Nanobody variants against an Actinomycetes transcriptional regulator

The target is a transcriptional regulator from Actinomycetes, possibly a single domain of it: MEPDQPSYISYEEFGRRFLEYAVSEQRIAEAFGELTGAAFDFGPIGVGPGRLAKVTAQVELGRPRILRYVDAFISFELTIPLHVDLVVDLAVDRSRFRVDGTVHLHLTARTADPLRVIIDIAEPRPADVRVNVASATKRGQLLRVLASVDHEIRRFVARYIAEEIRKPEIAAVRNIDVATRLDAAWKL

The starting nanobody, numbered sequentially and not by an antibody scheme: EVQLLESGGGLVQPGGSLRLSCAASGFTFSSSYMSWVRQAPGKGPEWVSGIRGSTGKTYYADSVKGRFTISRDNSKNTLYLQMNSLRAEDTAVYYCAREIIDYRVTVVDYRGQGTLVTVSS

This is the structural model for those sequences.
């Protein structure tokens, strides 16, 4: 009776399987979960004729959805819910709107010298912020004001997320020193 | 082990309808949040719709709201997606997914082969 043999694989296949094991949804989730419930204000900003309409907004981030995708690369699609409370102040009238949207991020795992895993996060642009503030009303005057505010909201949200991505909580996930982790694992 | 088996895809003309099914096993279906995810050729995956476990509350991406209806049958461990008023941009492989929710994050876990929906004249 012949003894059982290990199922040998190439170095390349081992490396691919190692990355799939090491780059997990949970590690990404732990880093980006810190954004849940984050809130920020912007405004007042003047919009409309003579910039006489004043818009303020309070933005809150919801719980991210994370989809892991393995093709040529290990990738993640993150969708972060966006909750916007707006106040439009027209001097003689004050209107409040609540609008929901999403922020979309794409992350790709890369490998780099010396034995590092890099999570490449595409920097969010205003186009990656999906919100339709104008849909909150059918009133023509308010519709024009809210339509002008869509761009401002997208711009500020994209900048906020870009800044959060650079903070240590998320930056630490972006650069994984595999050599150091291996030293820790094999000490015994 | 968790198994998700999608079916019901096919070729349909714009404006047509299809109903997708997902047979689930290996976990407590009735208490799980479930969703549909789609992936168009050359694009990343997109969350389409979700449904809570026991309450049955439903959620939709803006791109499908009003056209698609998610439902579940807990007695059969089956998730459904009724797709109406189909458009060319709905062409994708559709995956059934389980949502794993903690207090800060939702991980959308999909593992099946998916079912191809092609909307073409």
């Amino acid at each position: 009776m012949e003894p059982d043999q290990p199922s040998y694989i190439s170095y390349e296949e081992f490396g691919r399987r190692f990355l799939e094991y090491a780059v997990s949804e949970q590690r990404i989730a732990e880093a980006f979960g810190e954004l849940t419930g984050a809130a920020f204000d912007f405004g007042p900003i003047g919009v409309g004729p003579g910039r006489l309409a004043k818009v303020t907004a309070q933005v809150e981030l919801g719980r991210p959805r994370i989809l892991r995708y393995v093709d040529a690369f290990i990738s993640f699609e993150l969708t972060i819910p966006l909750h916007v409370d707006l106040v439009v102040d027209l001097a003689v009238d004050r209107s409040r709107f609540r609008v929901d949207g999403t922020v979309h991020l794409h992350l790709t795992a890369r490998t780099a010298d010396p034995l590092r895993v890099i999570i490449d996060i595409a920097e969010p642009r205003p186009a990656d912020v999906r919100v339709n503030v104008a849909s909150a009303t059918k009133r023509g005057q308010l519709l024009r004001v809210l339509a002008s505010v869509d761009h401002e909201i997208r711009r500020f949200v994209a900048r906020y997320i870009a800044e959060e991505i650079r903070k240590p909580e998320i930056a630490a996930v972006r650069n994984i020193d595999v050599a150091t982790r291996l030293d820790a694992a094999w000490k015994l | 082990e968790v198994q998700l088996l999608e079916s019901g895809g096919g070729l349909v003309q714009p404006g047509g309808s299809l109903r997708l099914s997902c047979a689930a096993s290996g976990f407590t279906f009735s208490s799980s949040y479930m969703s549909w995810v789609r992936q168009a050729p050359g694009k990343g995956p997109e969350w389409v719709s979700g449904i809570r476990g026991s309450t049955g509350k439903t959620y939709y991406a803006d791109s499908v709201k009003g056209r698609f209806t998610i439902s579940r049958d807990n007695s059969k461990n089956t998730l459904y997606l009724q797709m109406n008023s189909l458009r060319a941009e709905d062409t994708a492989v559709y995956y059934c997914a389980r949502e794993i929710i903690d207090y800060r994050v939702t991980v959308v876990d999909y593992r099946g082969q998916g079912t191809l929906v092609t909307v073409s004249s």

Every structure and outcome here reflects how a prediction model sees the interface, and none is a laboratory measurement.

The first candidate makes R104→H and V105→N in the binder's CDR3 loop and is predicted to be strongly deleterious. In the starting design, R104 rests against target G33, forms a salt bridge with target E34 and has a backbone hydrogen bond to target T36, while V105 sits against target A29 and I66. The variant cannot be placed reliably. Losing the positive charge and putting a polar amide on a hydrophobic patch could both contribute. The starting design remains the current lead.

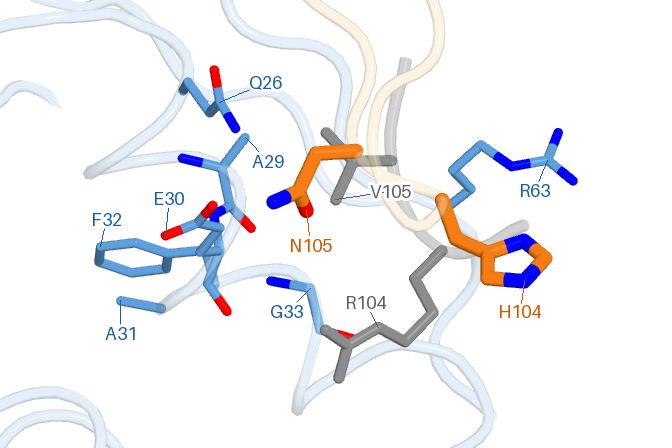
R104→H and V105→N overlaid on the earlier pose near target A29, G33 and R63, with old side chains gray, new ones orange and target residues blue. Throughout, dashed lines are the polar contacts of just the one model drawn; the text counts only contacts that most of the models share.

Combining R104→K with V107→I is predicted to stabilize the complex. Lysine keeps arginine's contacts with target G33, E34 and T36, and isoleucine lies against target helix residue E25 as valine does. The larger isoleucine may cover the helix better, but the contacts do not show which edit helps. Both are carried forward.

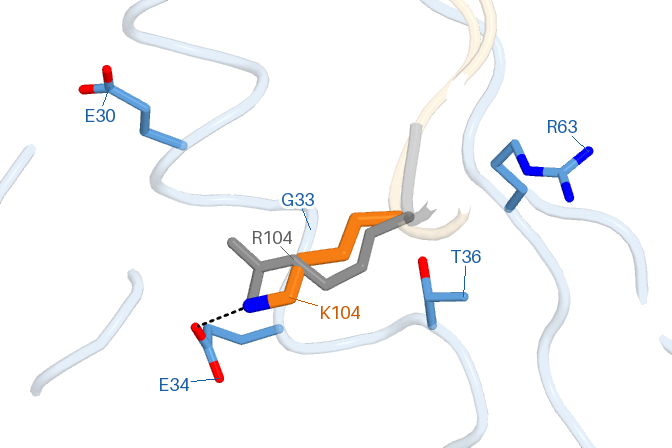
R104→K beside target G33, E34 and T36.

The CDR3 pair Y103→D and T106→I is predicted to be beneficial. Binder residue 103 only grazes target T36 and R63 in either form. Residue 106 keeps its main-chain hydrogen bonds with target P64 and I66 and still leans on R65. Elsewhere, binder E99 gains a salt bridge with target R65, and binder I101 loses its packing against R63. Added negative charge may suit these arginines, and isoleucine may suit the aliphatic stem of R65, but neither edit is tested alone. This candidate becomes the current lead.

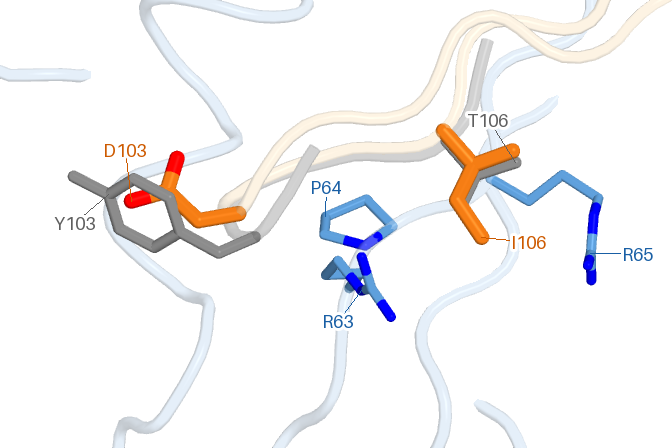
T106→I and Y103→D with target R63, P64 and R65.

K104→N together with Y110→D is predicted to destabilize the complex severely. In the current lead, binder K104 contacts target G33 and T36, although its E34 salt bridge is not seen in this model, and binder Y110 hydrogen-bonds to the backbone of target R68. No dependable pose emerges for the variant. Both replacements are shorter and may fall short of their partners.

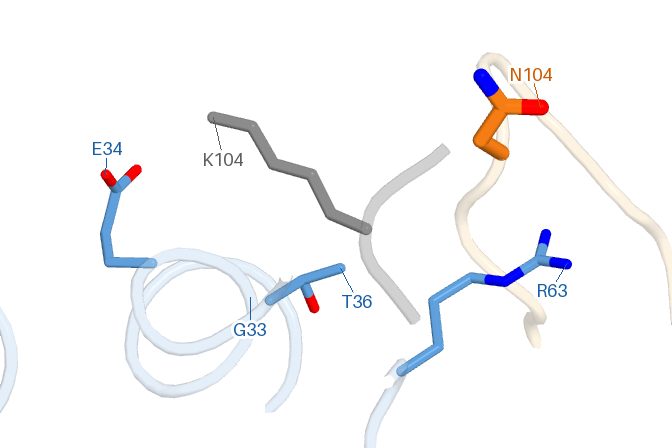
K104→N superimposed on the earlier pose, near target G33, E34 and T36.

The single edit K104→G is predicted to be strongly deleterious. The binder no longer has a well-defined position on the target, and this time one residue accounts for it. Glycine removes the side chain that lies over target G33 and probably loosens the backbone that bonds to T36.

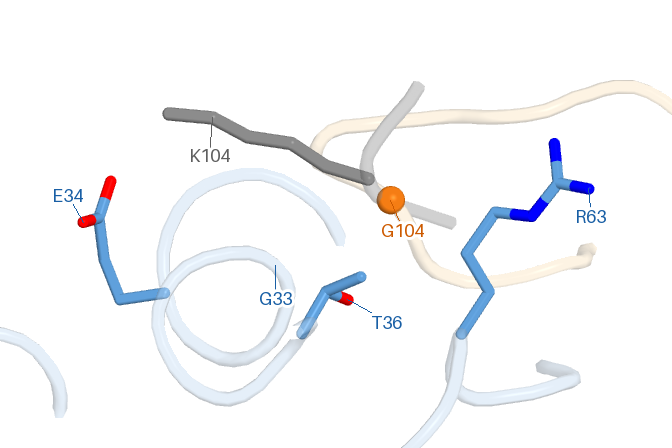
K104→G set on the earlier pose beside target G33, E34 and T36.

With K104→Y and I106→L, the prediction is a large destabilization. The model finds no convincing placement, so the new contacts are unknown. A neutral aromatic ring may fit poorly where lysine meets target G33. Leucine also lacks isoleucine's β-branching, which tends to favor the extended backbone used to pair with target P64 and I66.

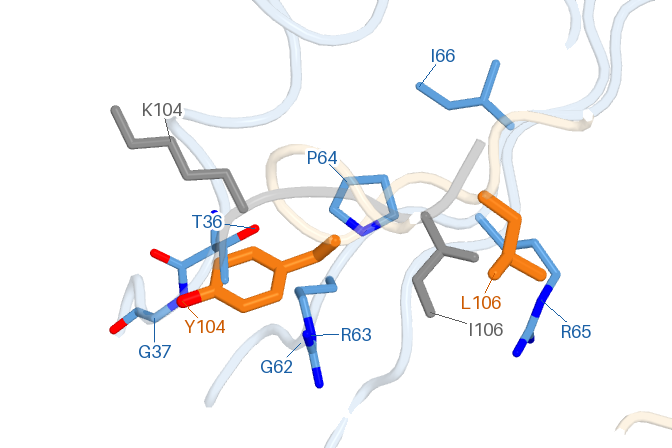
K104→Y and I106→L overlaid on the earlier pose, with target T36, R63, P64, R65 and I66.

On its own, I106→Y is predicted to be highly deleterious. The current lead pairs its backbone with target P64 and I66 here, whereas the variant has no reliable pose. Tyrosine could in principle make the same main-chain bonds, so the likely difficulty is accommodating its bulky ring beside target R65.

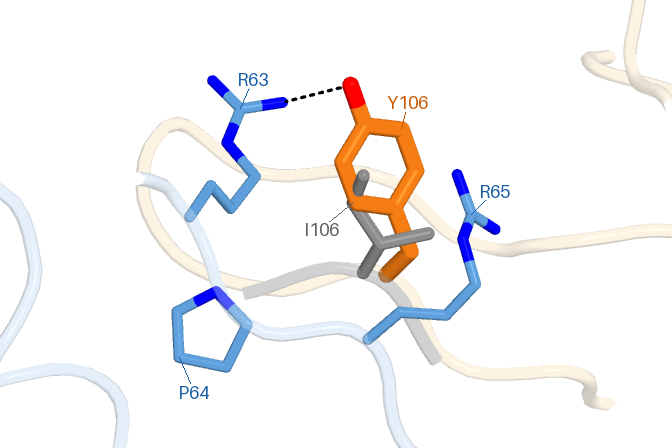
I106→Y next to target R63, P64 and R65.

A candidate carrying D102→E and K104→S is predicted to destabilize the complex greatly. Before the edits, binder D102 has a backbone hydrogen bond to target R63 and K104 meets target G33 and T36. Afterwards the placement is uncertain. Glutamate preserves the charge at 102, which makes the loss of lysine the more natural suspect, though the effects are not separated.

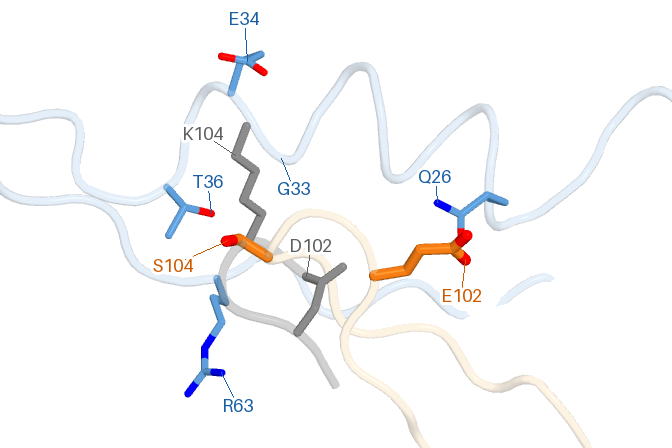
K104→S and D102→E placed on the earlier pose, near target Q26, G33, E34 and R63.

Pairing T58→A in CDR2 with D102→K is predicted to be strongly deleterious. Binder residue 58 has no consistent target contact in either form. K102 gives up the bond to target R63 and lies against Q26 instead. Binder I101, D103 and V105 pick up packing with target R63, E30 and P64, respectively. However, binder V108 loses its contact with target R65 and its main-chain bond with I66, and Y110 loses its bond to R68. The new packing apparently cannot make up for the disrupted pairing along the target strand.

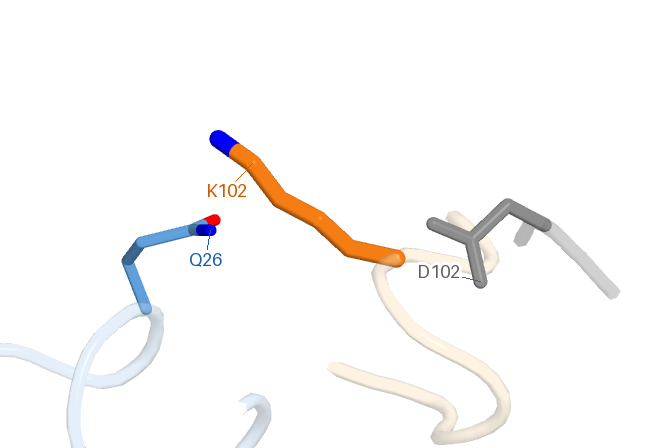
D102→K near target Q26, with the earlier binder superimposed on the new pose.

I106→V plus V108→K is predicted to destabilize the complex sharply. In the current lead, both positions bond to the backbone of target I66, and V108 also rests on target R65 and L67. The variant is not placed with confidence. Lysine would bring a positive charge next to an arginine and a hydrophobic leucine, a plausible mismatch, and trimming residue 106 may add to the cost.

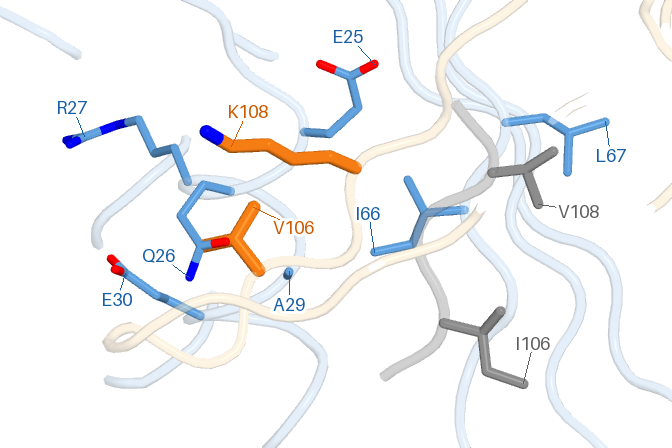
I106→V and V108→K overlaid on the earlier pose, with target E25, A29, I66 and L67.

In CDR1, Y33→D is predicted to be beneficial. Neither tyrosine nor aspartate makes a persistent contact with the target, so direct contacts do not explain the gain. The edit joins the current lead.

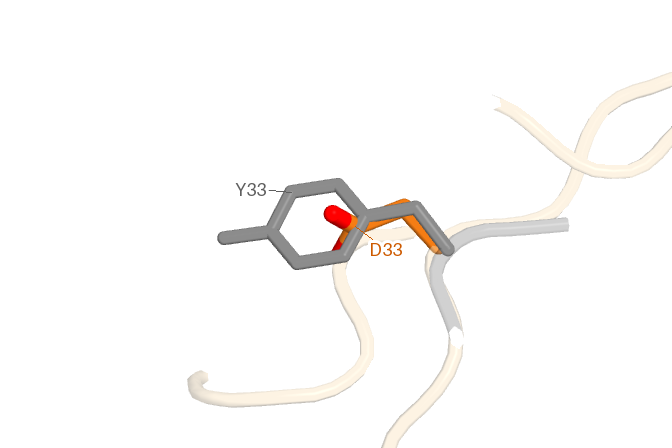
Y33→D on the binder, with no target residue near enough to be drawn.

The combination of I101→P and K104→A is predicted to be deleterious. Binder residue 101 only brushes target R63 either way. A104 keeps the contacts with target G33 and T36 but loses the E34 salt bridge, which the current lead does show. New contacts from binder D103 and I106 to target R63, and from V105 to target P64, do not compensate. The missing charge is a likely cost, although proline may also constrain the loop.

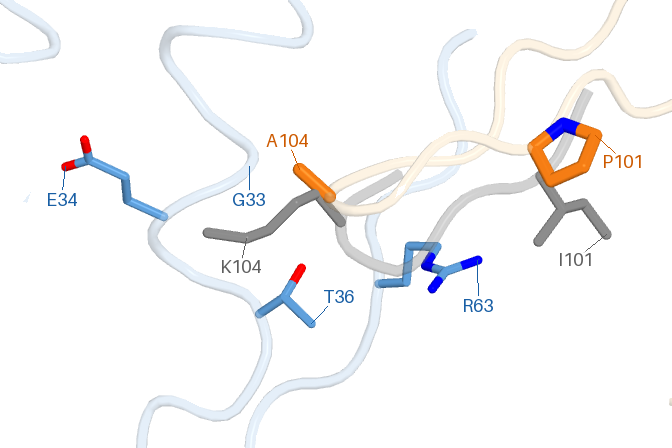
K104→A and I101→P with target G33, E34, T36 and R63.

Making V105→L and V108→I together is predicted to be strongly deleterious. Binder L105 still touches target A29 but loses I66, while I108 keeps valine's contacts and adds packing on I66. These small shifts do not fully explain so large a penalty. Two enlarged side chains may crowd a closely fitted surface.

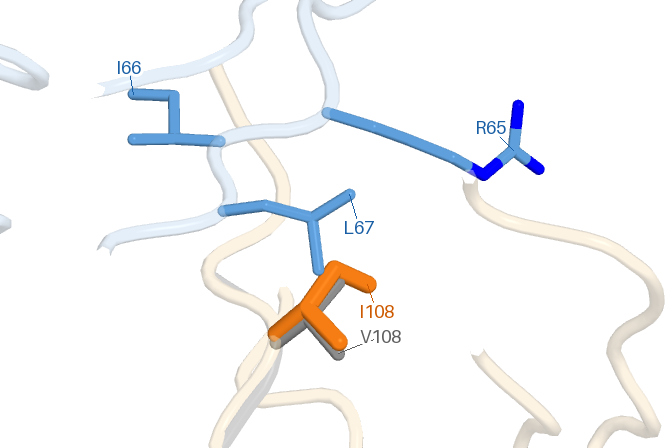
V108→I against target R65, I66 and L67.

D102→S with V105→L is predicted to destabilize the complex. Serine retains the backbone bond to target R63, leucine here reaches both target A29 and I66, and binder I106 gains contact with R63. The contacts offer no clear cause. Less negative charge near R63 or extra bulk at 105 could be responsible.

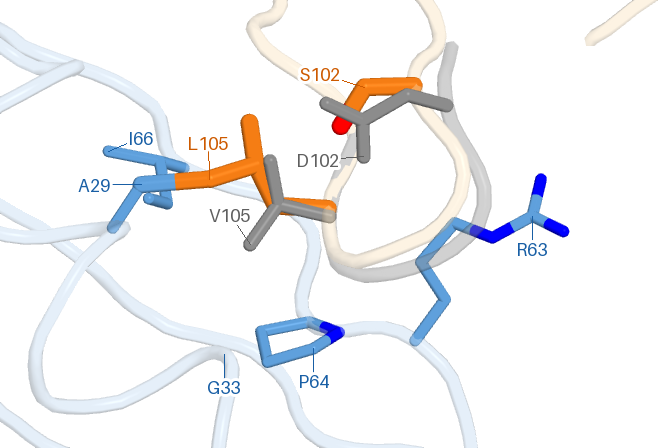
V105→L and D102→S near target A29, R63 and I66.

For D102→K with V108→I, the predicted effect is deleterious. K102 trades the bond to target R63 for a hydrogen bond to Q26, and I108 preserves valine's contacts. Binder E99 gains packing on target R65, and I101 and D103 engage R63, but Y110 loses its bond to target R68. Both candidates with K102 lose that bond, which suggests that this lysine disturbs the far end of the loop. Neither edit is kept.

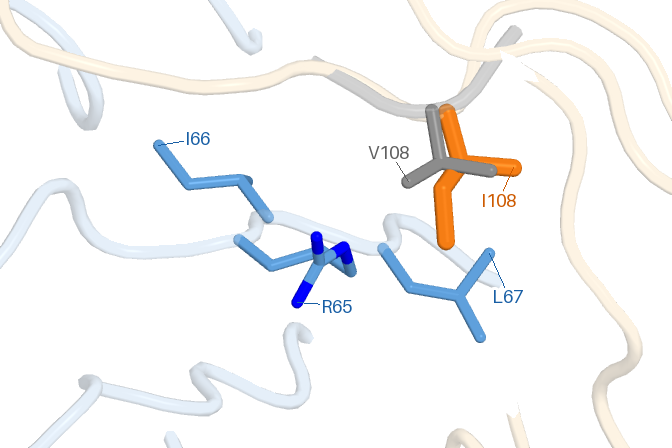
V108→I alongside target R65, I66 and L67.

The best design carries Y33→D, Y103→D, R104→K, T106→I and V107→I. Its interface is modelled with confidence, and together the edits are predicted to stabilize the complex greatly relative to the start.

Its sequence: EVQLLESGGGLVQPGGSLRLSCAASGFTFSSSDMSWVRQAPGKGPEWVSGIRGSTGKTYYADSVKGRFTISRDNSKNTLYLQMNSLRAEDTAVYYCAREIIDDKVIIVDYRGQGTLVTVSS

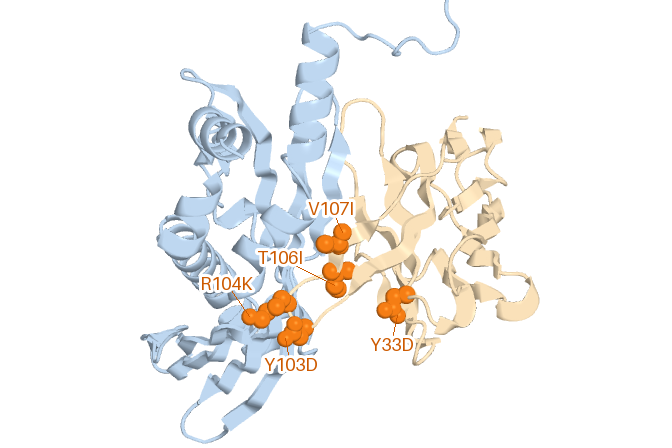
The whole final complex, with the target pale blue, the binder pale orange and side chains that differ from the start as orange spheres.

The predictions favor a binder whose CDR3 runs along target P64 to R68, with binder residues 106 and 108 pairing backbone to backbone and Y110 bonding to the backbone of R68. The preferred side chains in this stretch are β-branched and hydrophobic: V105 on target A29 and I66, I106 on R65, I107 on E25 and A29, and V108 on R65 and L67. Binder framework residues V37, P45 and W47 extend the packing over target R65, L67, Y69 and E77. Charge is best matched by lysine at binder 104, within reach of target E34, and by acidic E99, D102 and D103 around target R65 and R63. Aspartate is also favored at binder 33, without direct contact.

The clearest things to avoid are glycine at 104 and tyrosine at 106. On the weaker evidence of paired edits, the predictions also disfavor other uncharged residues at 104, replacing D102 or Y110, and larger or polar side chains at 105 and 108.